Mutations in a minibinder against a DUF4268 domain-containing protein

The target is a DUF4268 domain-containing protein from Bacillaceae.

Target sequence: MREEKYVKLFLKAVSNKINAETDYTANYNGSRDYFVGYQFLKMNWRFVFVYKKYHHAELFIESYQTEFADKIQSVFDLYKANIELLVGHKLHIVPGLKNRSLIRLMIKLDYQDSELSLDERVEEYVGIFKKFKSSLELLFKFSD

Starting binder sequence: NKEVKRLLAKIYANLEGAQKTKDPKVRKRHLKAAKKYVKEAEKEIKAMDNPPKKLLNANKVQVELYELQIEFQEQ

Here is the predicted structure of the unmutated complex.
């Protein structure tokens, strides 16, 4: 299968699975190597779903607003190890794009040499999203 | 609280053990132990005498994160 088609099939399957299995809405329009979900917790930040060439996948939450960027930084500083244990992958803090976000809290998945099928990769990726989302929902429940 | 910290460390160690093993029997033992230590940690947190609000909330958050992890690992 050509890499461009694989990327689109992966992201469409991720979108369908998230919308079917969670209360979060994220629609893939079929044109890019990423898509953006709706508002998370009625706040001005959103999950972003990425599947790049060479099978490098990313999953992150981002914000334009300093207040929410500070909250994302605080989650990383205090709960990095807890979230990593839950999701089974390293958690990264990454500077955002100048005109789109201040900061990104990111999980990276490398499928380049993976023996997993497309469906198995979608299952793993969405499972990680559910864990990541659930942990953030819990952490912001106790936020002041 | 020294006892709460000890219990939290035991929960972490068992959840890490459950995640790393390929043996279903070993995973089940780790998750059972983690659940036991969660219950003990909840009792110790409730028994704290007039704790600072931030300390109490931090301990509750840690226990709830571990409960969430146990829930996911049992799926």
């Amino acid at each position: 299968m050509r890499e461009e088609k694989y990327v689109k099939l992966f992201l469409k399957a991720v979108s369908n699975k998230i919308n079917a299995e969670t209360d979060y809405t994220a629609n893939y329009n079929g044109s890019r190597d990423y898509f953006v979900g709706y508002q998370f917790l009625k706040m001005n930040w959103r999950f972003v779903f990425v599947y790049k060439k060479y099978h490098h996948a990313e999953l992150f939450i981002e914000s334009y607003q300093t207040e929410f960027a500070d909250k994302i930084q605080s989650v990383f500083d205090l709960y990095k190890a807890n979230i990593e244990l839950l999701v089974g992958h390293k958690l990264h803090i990454v500077p955002g794009l100048k005109n789109r976000s201040l900061i990104r809290l990111m999980i990276k998945l490398d499928y380049q040499d993976s023996e997993l099928s497309l469906d198995e990769r979608v299952e793993e990726y969405v499972g990680i999203f559910k864990k990541f989302k659930s942990s953030l929902e819990l952490l912001f429940k106790f936020s002041d | 609280n020294k006892e709460v910290k000890r219990l939290l460390a035991k929960i972490y160690a068992n959840l890490e053990g459950a995640q790393k093993t390929k043996d279903p029997k070993v995973r089940k033992r780790h998750l059972k132990a983690a659940k036991k230590y969660v219950k003990e940690a909840e009792k110790e947190i409730k028994a704290m005498d007039n704790p600072p609000k931030k300390l109490l909330n931090a301990n509750k958050v840690q226990v709830e994160l571990y409960e969430l992890q146990i829930e996911f690992q049992e799926q």

All structures here are models, and every effect on binding is computed from them rather than measured.

1. Phe72 to Glu changes a residue on the binder's third helix that rests against target Leu86, Lys130, Lys131 and Ser134. Computed binding goes down sharply from the starting design, which remains the incumbent. The mutant cannot be placed reliably on the target. The lysines might seem to invite an acid, but the ring probably uses their hydrocarbon stems and Leu86 as a nonpolar surface.

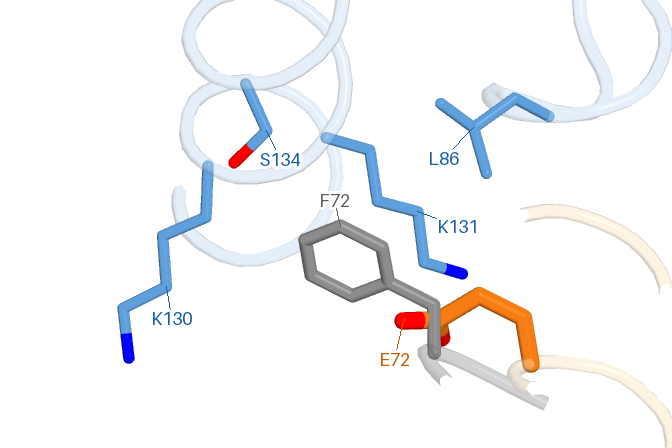
Phe72 to Glu, with the old side chain in gray, the new one in orange, and target Leu86, Lys130, Lys131 and Ser134 in blue. These views use one predicted model apiece and draw its polar contacts as dashes; the description keeps to bonds found in a majority of the models.

2. Leu68 to Glu, one turn earlier, replaces a side chain touching target Leu86, Ser134 and Ser135. The mutation is computed to be strongly unfavorable. No dependable binding geometry emerges, plausibly because a carboxylate would have to shed water here with little compensation.

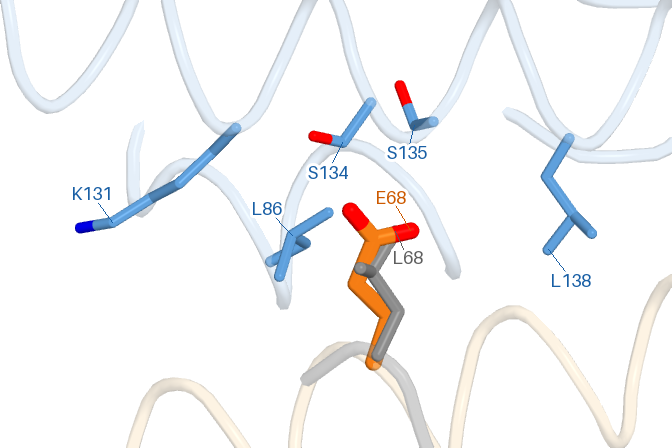
Leu68 to Glu, with target Leu86, Lys131, Ser134, Ser135 and Leu138.

3. Leu68 to Thr puts a small, neutral residue at the same contact with target Leu86, Ser134 and Ser135. This mutant comes out behind in the prediction, and its placement is uncertain. Threonine has less reach than leucine and suits a helix less well, and either could contribute.

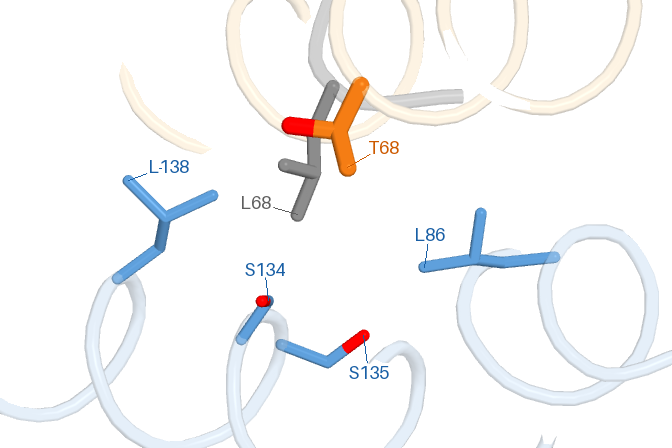
Leu68 to Thr, with target Leu86, Ser134, Ser135 and Leu138.

4. Leu65 to Arg alters a third-helix residue seated among target Tyr79, Asn82, Ser135, Leu138 and Leu139. Computed binding drops steeply. The model gives no trustworthy arrangement of the complex, and a long, charged side chain is probably hard to fit into this largely nonpolar pocket.

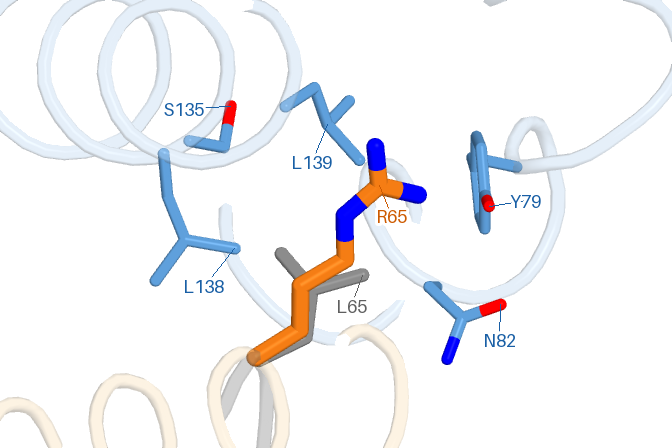
Leu65 to Arg, overlaid on the incumbent's pose, with target Tyr79, Asn82, Ser135, Leu138 and Leu139.

5. Val61 to Met lengthens a third-helix side chain that touches target Tyr79 and Phe142. The mutant comes out ahead in the prediction and becomes the incumbent. Met61 keeps those partners and also reaches target Leu138 and Leu139, suggesting that its flexible chain covers hydrophobic surface that valine is too short to use.

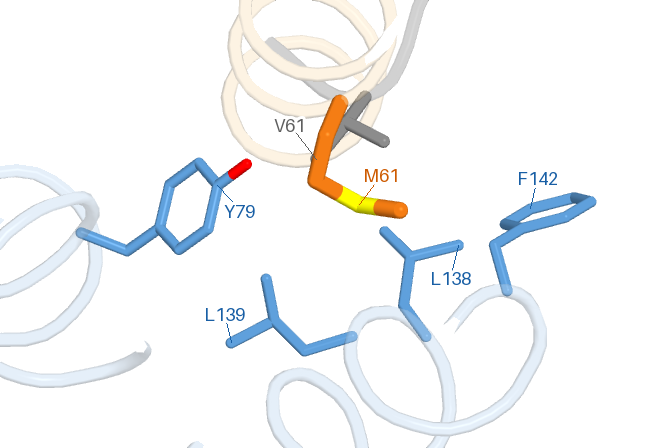
Val61 to Met, with target Tyr79, Leu138, Leu139 and Phe142.

6. Phe72 to Ala removes the binder ring that now lies against target Leu86, Lys131 and Ser134. The prediction puts this mutant far behind, with no reliable docking. Since alanine adds no charge, loss of the ring's packing appears costly in itself.

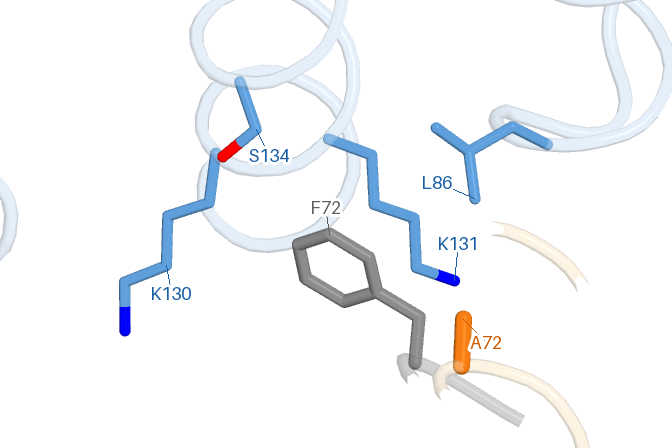
Phe72 to Ala, with target Leu86, Lys130, Lys131 and Ser134.

7. Glu64 to Lys reverses the charge of a third-helix residue touching target Leu138 and Phe142. Computed binding goes up, and Lys64 joins Met61 in the incumbent. The lysine retains only the Leu138 contact, so packing does not explain the gain. Longer-range electrostatics may play a part.

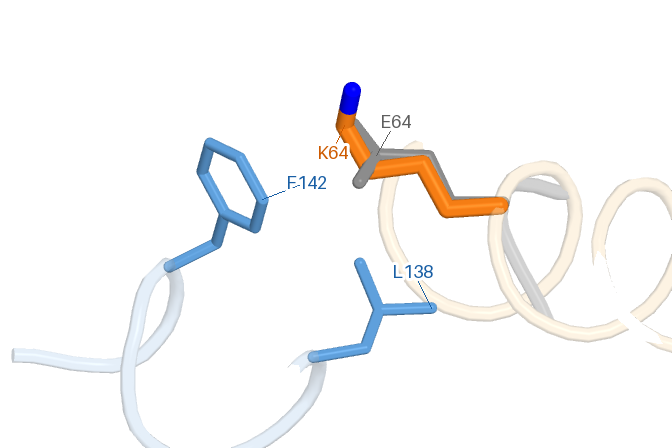
Glu64 to Lys, with target Leu138 and Phe142.

8. Leu65 to Ala shortens the binder side chain surrounded by target Tyr79, Asn82, Ser135, Leu138 and Leu139. The change is computed to be highly unfavorable, and the binder's position becomes uncertain. Taken with the arginine mutant, this suggests that the pocket needs a residue that is both nonpolar and large enough to fill it.

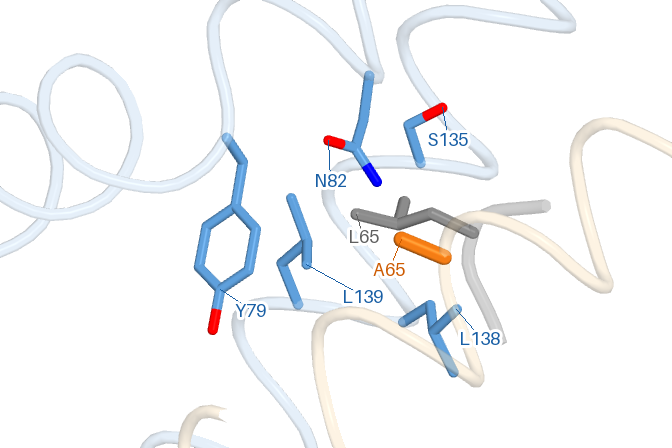
Leu65 to Ala, with target Tyr79, Asn82, Ser135, Leu138 and Leu139.

9. Leu68 to Gln introduces an amide where the incumbent touches target Ser134 and Ser135. Computed binding goes down. Gln68 hydrogen-bonds to the Ser134 backbone and contacts target Ser134 and Leu138. Binder Gln62 gains hydrogen bonds to target Leu78 and Asn82, while binder Lys64 loses Leu138. The added bonds apparently do not repay the loss of a nonpolar side chain.

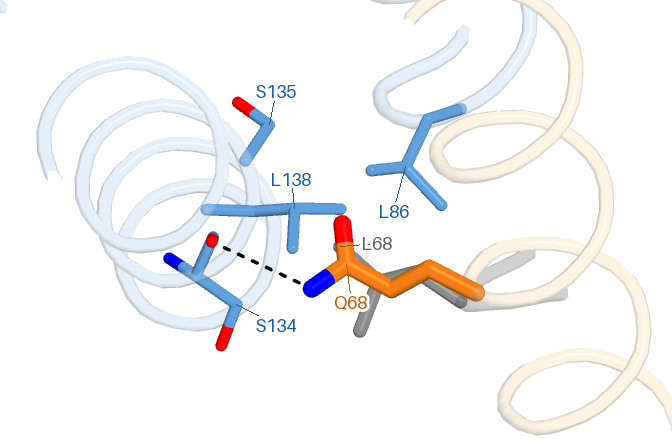
Leu68 to Gln, with target Leu86, Ser134, Ser135 and Leu138.

10. Glu16 to Val changes a residue on the binder's first helix that leans on target Leu85. The mutant falls behind in the prediction. Val16 only grazes Leu85, although binder Leu15 now meets it. The short, branched valine may lack glutamate's reach or destabilize the helix.

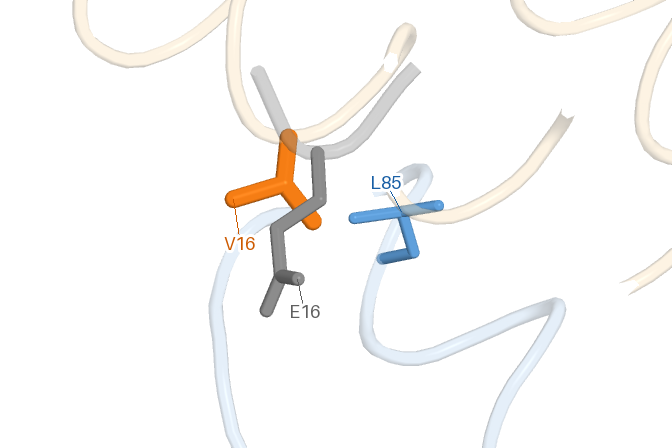
Glu16 to Val, with target Leu85.

11. Gln19 to Trp replaces a first-helix amide that hydrogen-bonds to the backbone of target Leu85. Computed binding goes down by a wide margin. Trp19 lies against target Gly88 and the hydrogen bond is gone, perhaps because the bulky indole cannot aim its donor at that backbone.

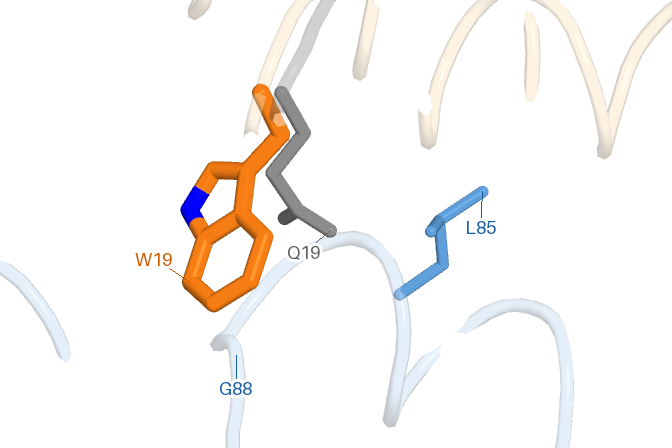
Gln19 to Trp, with target Leu85 and Gly88.

12. Tyr12 to Gln exchanges a first-helix ring resting on target Leu85 for a flexible amide. The mutation is computed to be unfavorable. Gln12 hardly reaches Leu85, and binder Leu65 loses contact with target Leu139. The cost may reflect that shift in the pocket more than the missing ring.

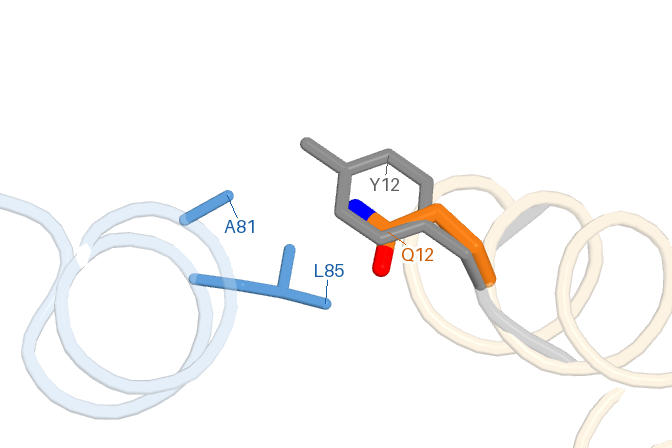
Tyr12 to Gln, with target Ala81 and Leu85.

13. Phe72 to Glu is now made in the binder carrying Met61 and Lys64, where the ring contacts target Leu86, Lys130, Lys131 and Ser134. It again comes out far behind in the prediction. Glu72 merely brushes Leu86 and Lys131, while binder Glu16 and Leu68 lose target Leu85 and Ser135, respectively. The ring may therefore help seat the wider interface.

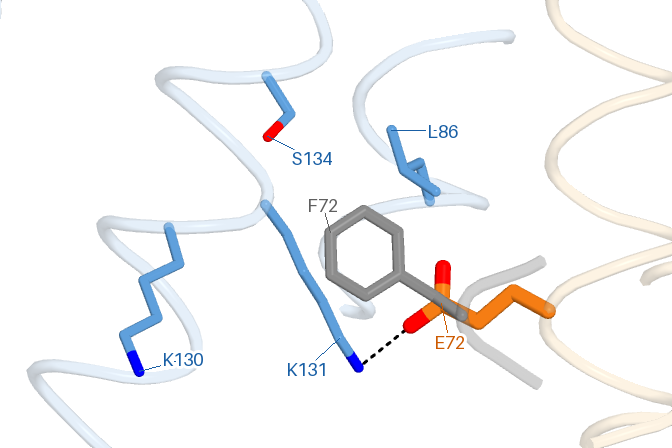
Phe72 to Glu, with target Leu86, Lys130, Lys131 and Ser134.

14. Leu15 to Phe enlarges a first-helix residue in marginal contact with target Leu85. Computed binding is essentially unchanged, and the incumbent stays. Phe15 settles against Leu85 and binder Tyr66 hydrogen-bonds to target Asn82, but binder Glu16 and Phe72 lose target Leu85 and Leu86, respectively. The gains and losses plausibly cancel.

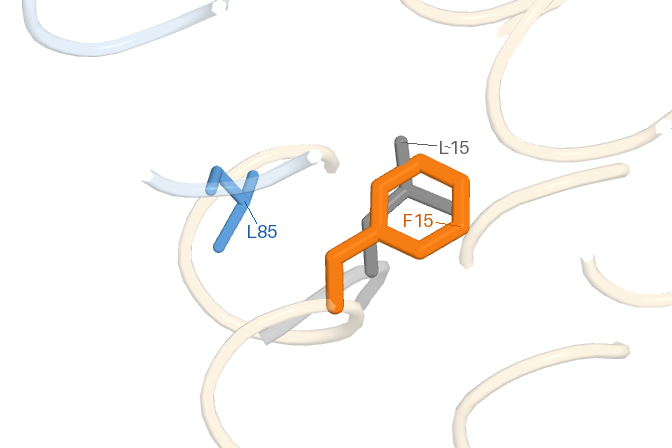
Leu15 to Phe, with target Leu85.

15. Leu68 to Lys places a positive charge at the binder's contact with target Ser134 and Ser135. The effect is computed to be very unfavorable. Lys68 finds no consistent partner, and binder Glu16 loses target Leu85, though the backbone of binder Gln62 gains a hydrogen bond to target Asn82. Either charge at position 68 costs more than a neutral polar residue, as expected of a partly buried site.

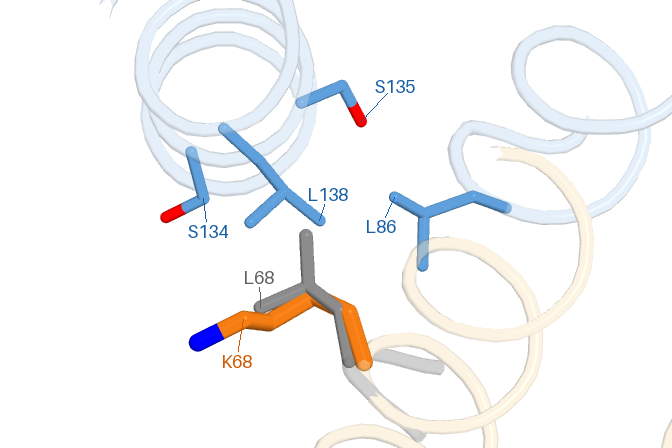
Leu68 to Lys, with target Leu86, Ser134, Ser135 and Leu138.

16. Gln69 to Asn removes a methylene from a third-helix residue touching target Leu85 and Leu86. Computed binding goes up markedly, making this mutant the incumbent. Asn69 touches only Leu86. Binder Leu15 now meets Leu85, and binder Gln62 gains hydrogen bonds to target Leu78 and Asn82, although binder Leu65 loses target Leu139. The shorter amide may let both helices sit more comfortably around Leu85.

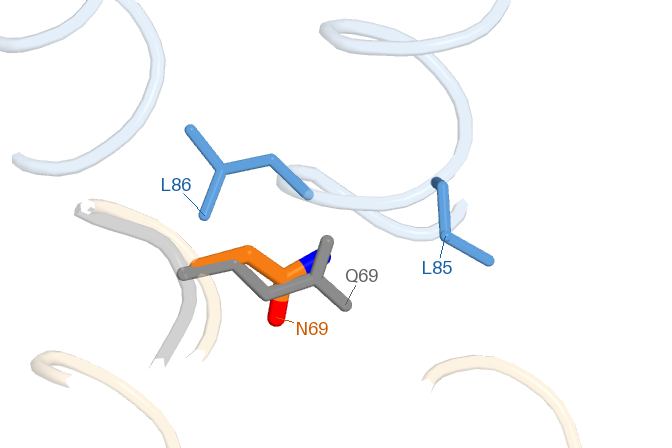
Gln69 to Asn, with target Leu85 and Leu86.

17. Tyr12 to Ala cuts the binder side chain lying on target Leu85 back to a methyl group. The prediction is about level with the incumbent, which keeps Tyr12. Ala12 makes little contact with Leu85, so the ring seems dispensable, at least alongside Asn69.

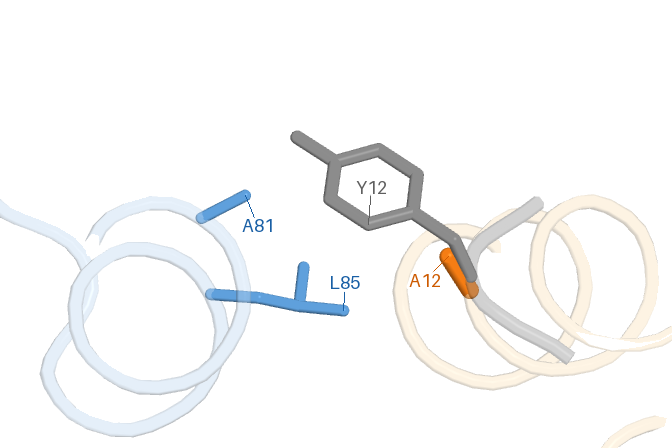
Tyr12 to Ala, with target Ala81 and Leu85.

18. Gln19 to Tyr replaces a binder residue that now both touches target Leu85 and hydrogen-bonds to its backbone. Computed binding holds roughly steady, and Gln19 is retained. Tyr19 preserves both interactions and adds a hydrogen bond to the backbone of target Leu86. The contrast with tryptophan suggests that a ring is tolerated if the backbone bond survives.

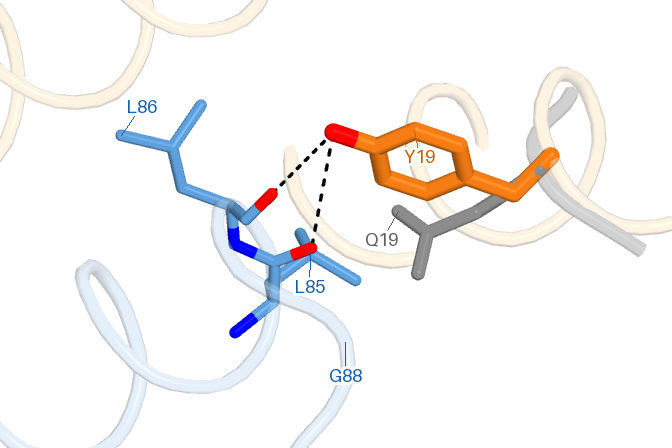
Gln19 to Tyr, with target Leu85, Leu86 and Gly88.

The best design overall carries Val61 to Met, Glu64 to Lys and Gln69 to Asn. It comes out far ahead of the start in the prediction, with a confidently modelled interface.

Final binder sequence: NKEVKRLLAKIYANLEGAQKTKDPKVRKRHLKAAKKYVKEAEKEIKAMDNPPKKLLNANKMQVKLYELNIEFQEQ

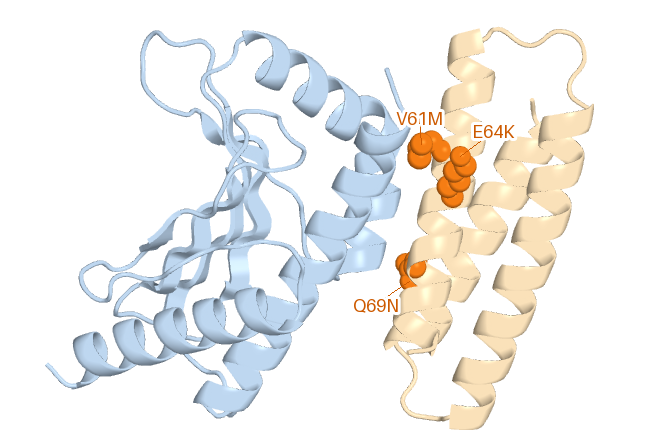
The final complex, with the target in pale blue, the binder in pale orange, and binder Met61, Lys64 and Asn69 as orange spheres.

The predictions favor a binder that lays nonpolar side chains from its third helix across the target's helices. Leu65 fills the pocket by target Tyr79 and Leu138, Leu68 covers target Ser134 and Ser135, and Phe72 lies against target Leu86, Lys130 and Lys131. Around this core, they prefer the longer methionine to valine at binder position 61, lysine to glutamate at 64, and especially the shorter asparagine to glutamine at 69.

On the binder's first helix, which faces target Leu85, the predictions favor a side chain at 19 that can hydrogen-bond to the target backbone, and they tolerate alanine at 12 and phenylalanine at 15. They argue most strongly against charge at 65, 68 or 72, alanine at 65 or 72, and tryptophan at 19. Neutral polar residues at 68, valine at 16 and glutamine at 12 also carry a computed cost.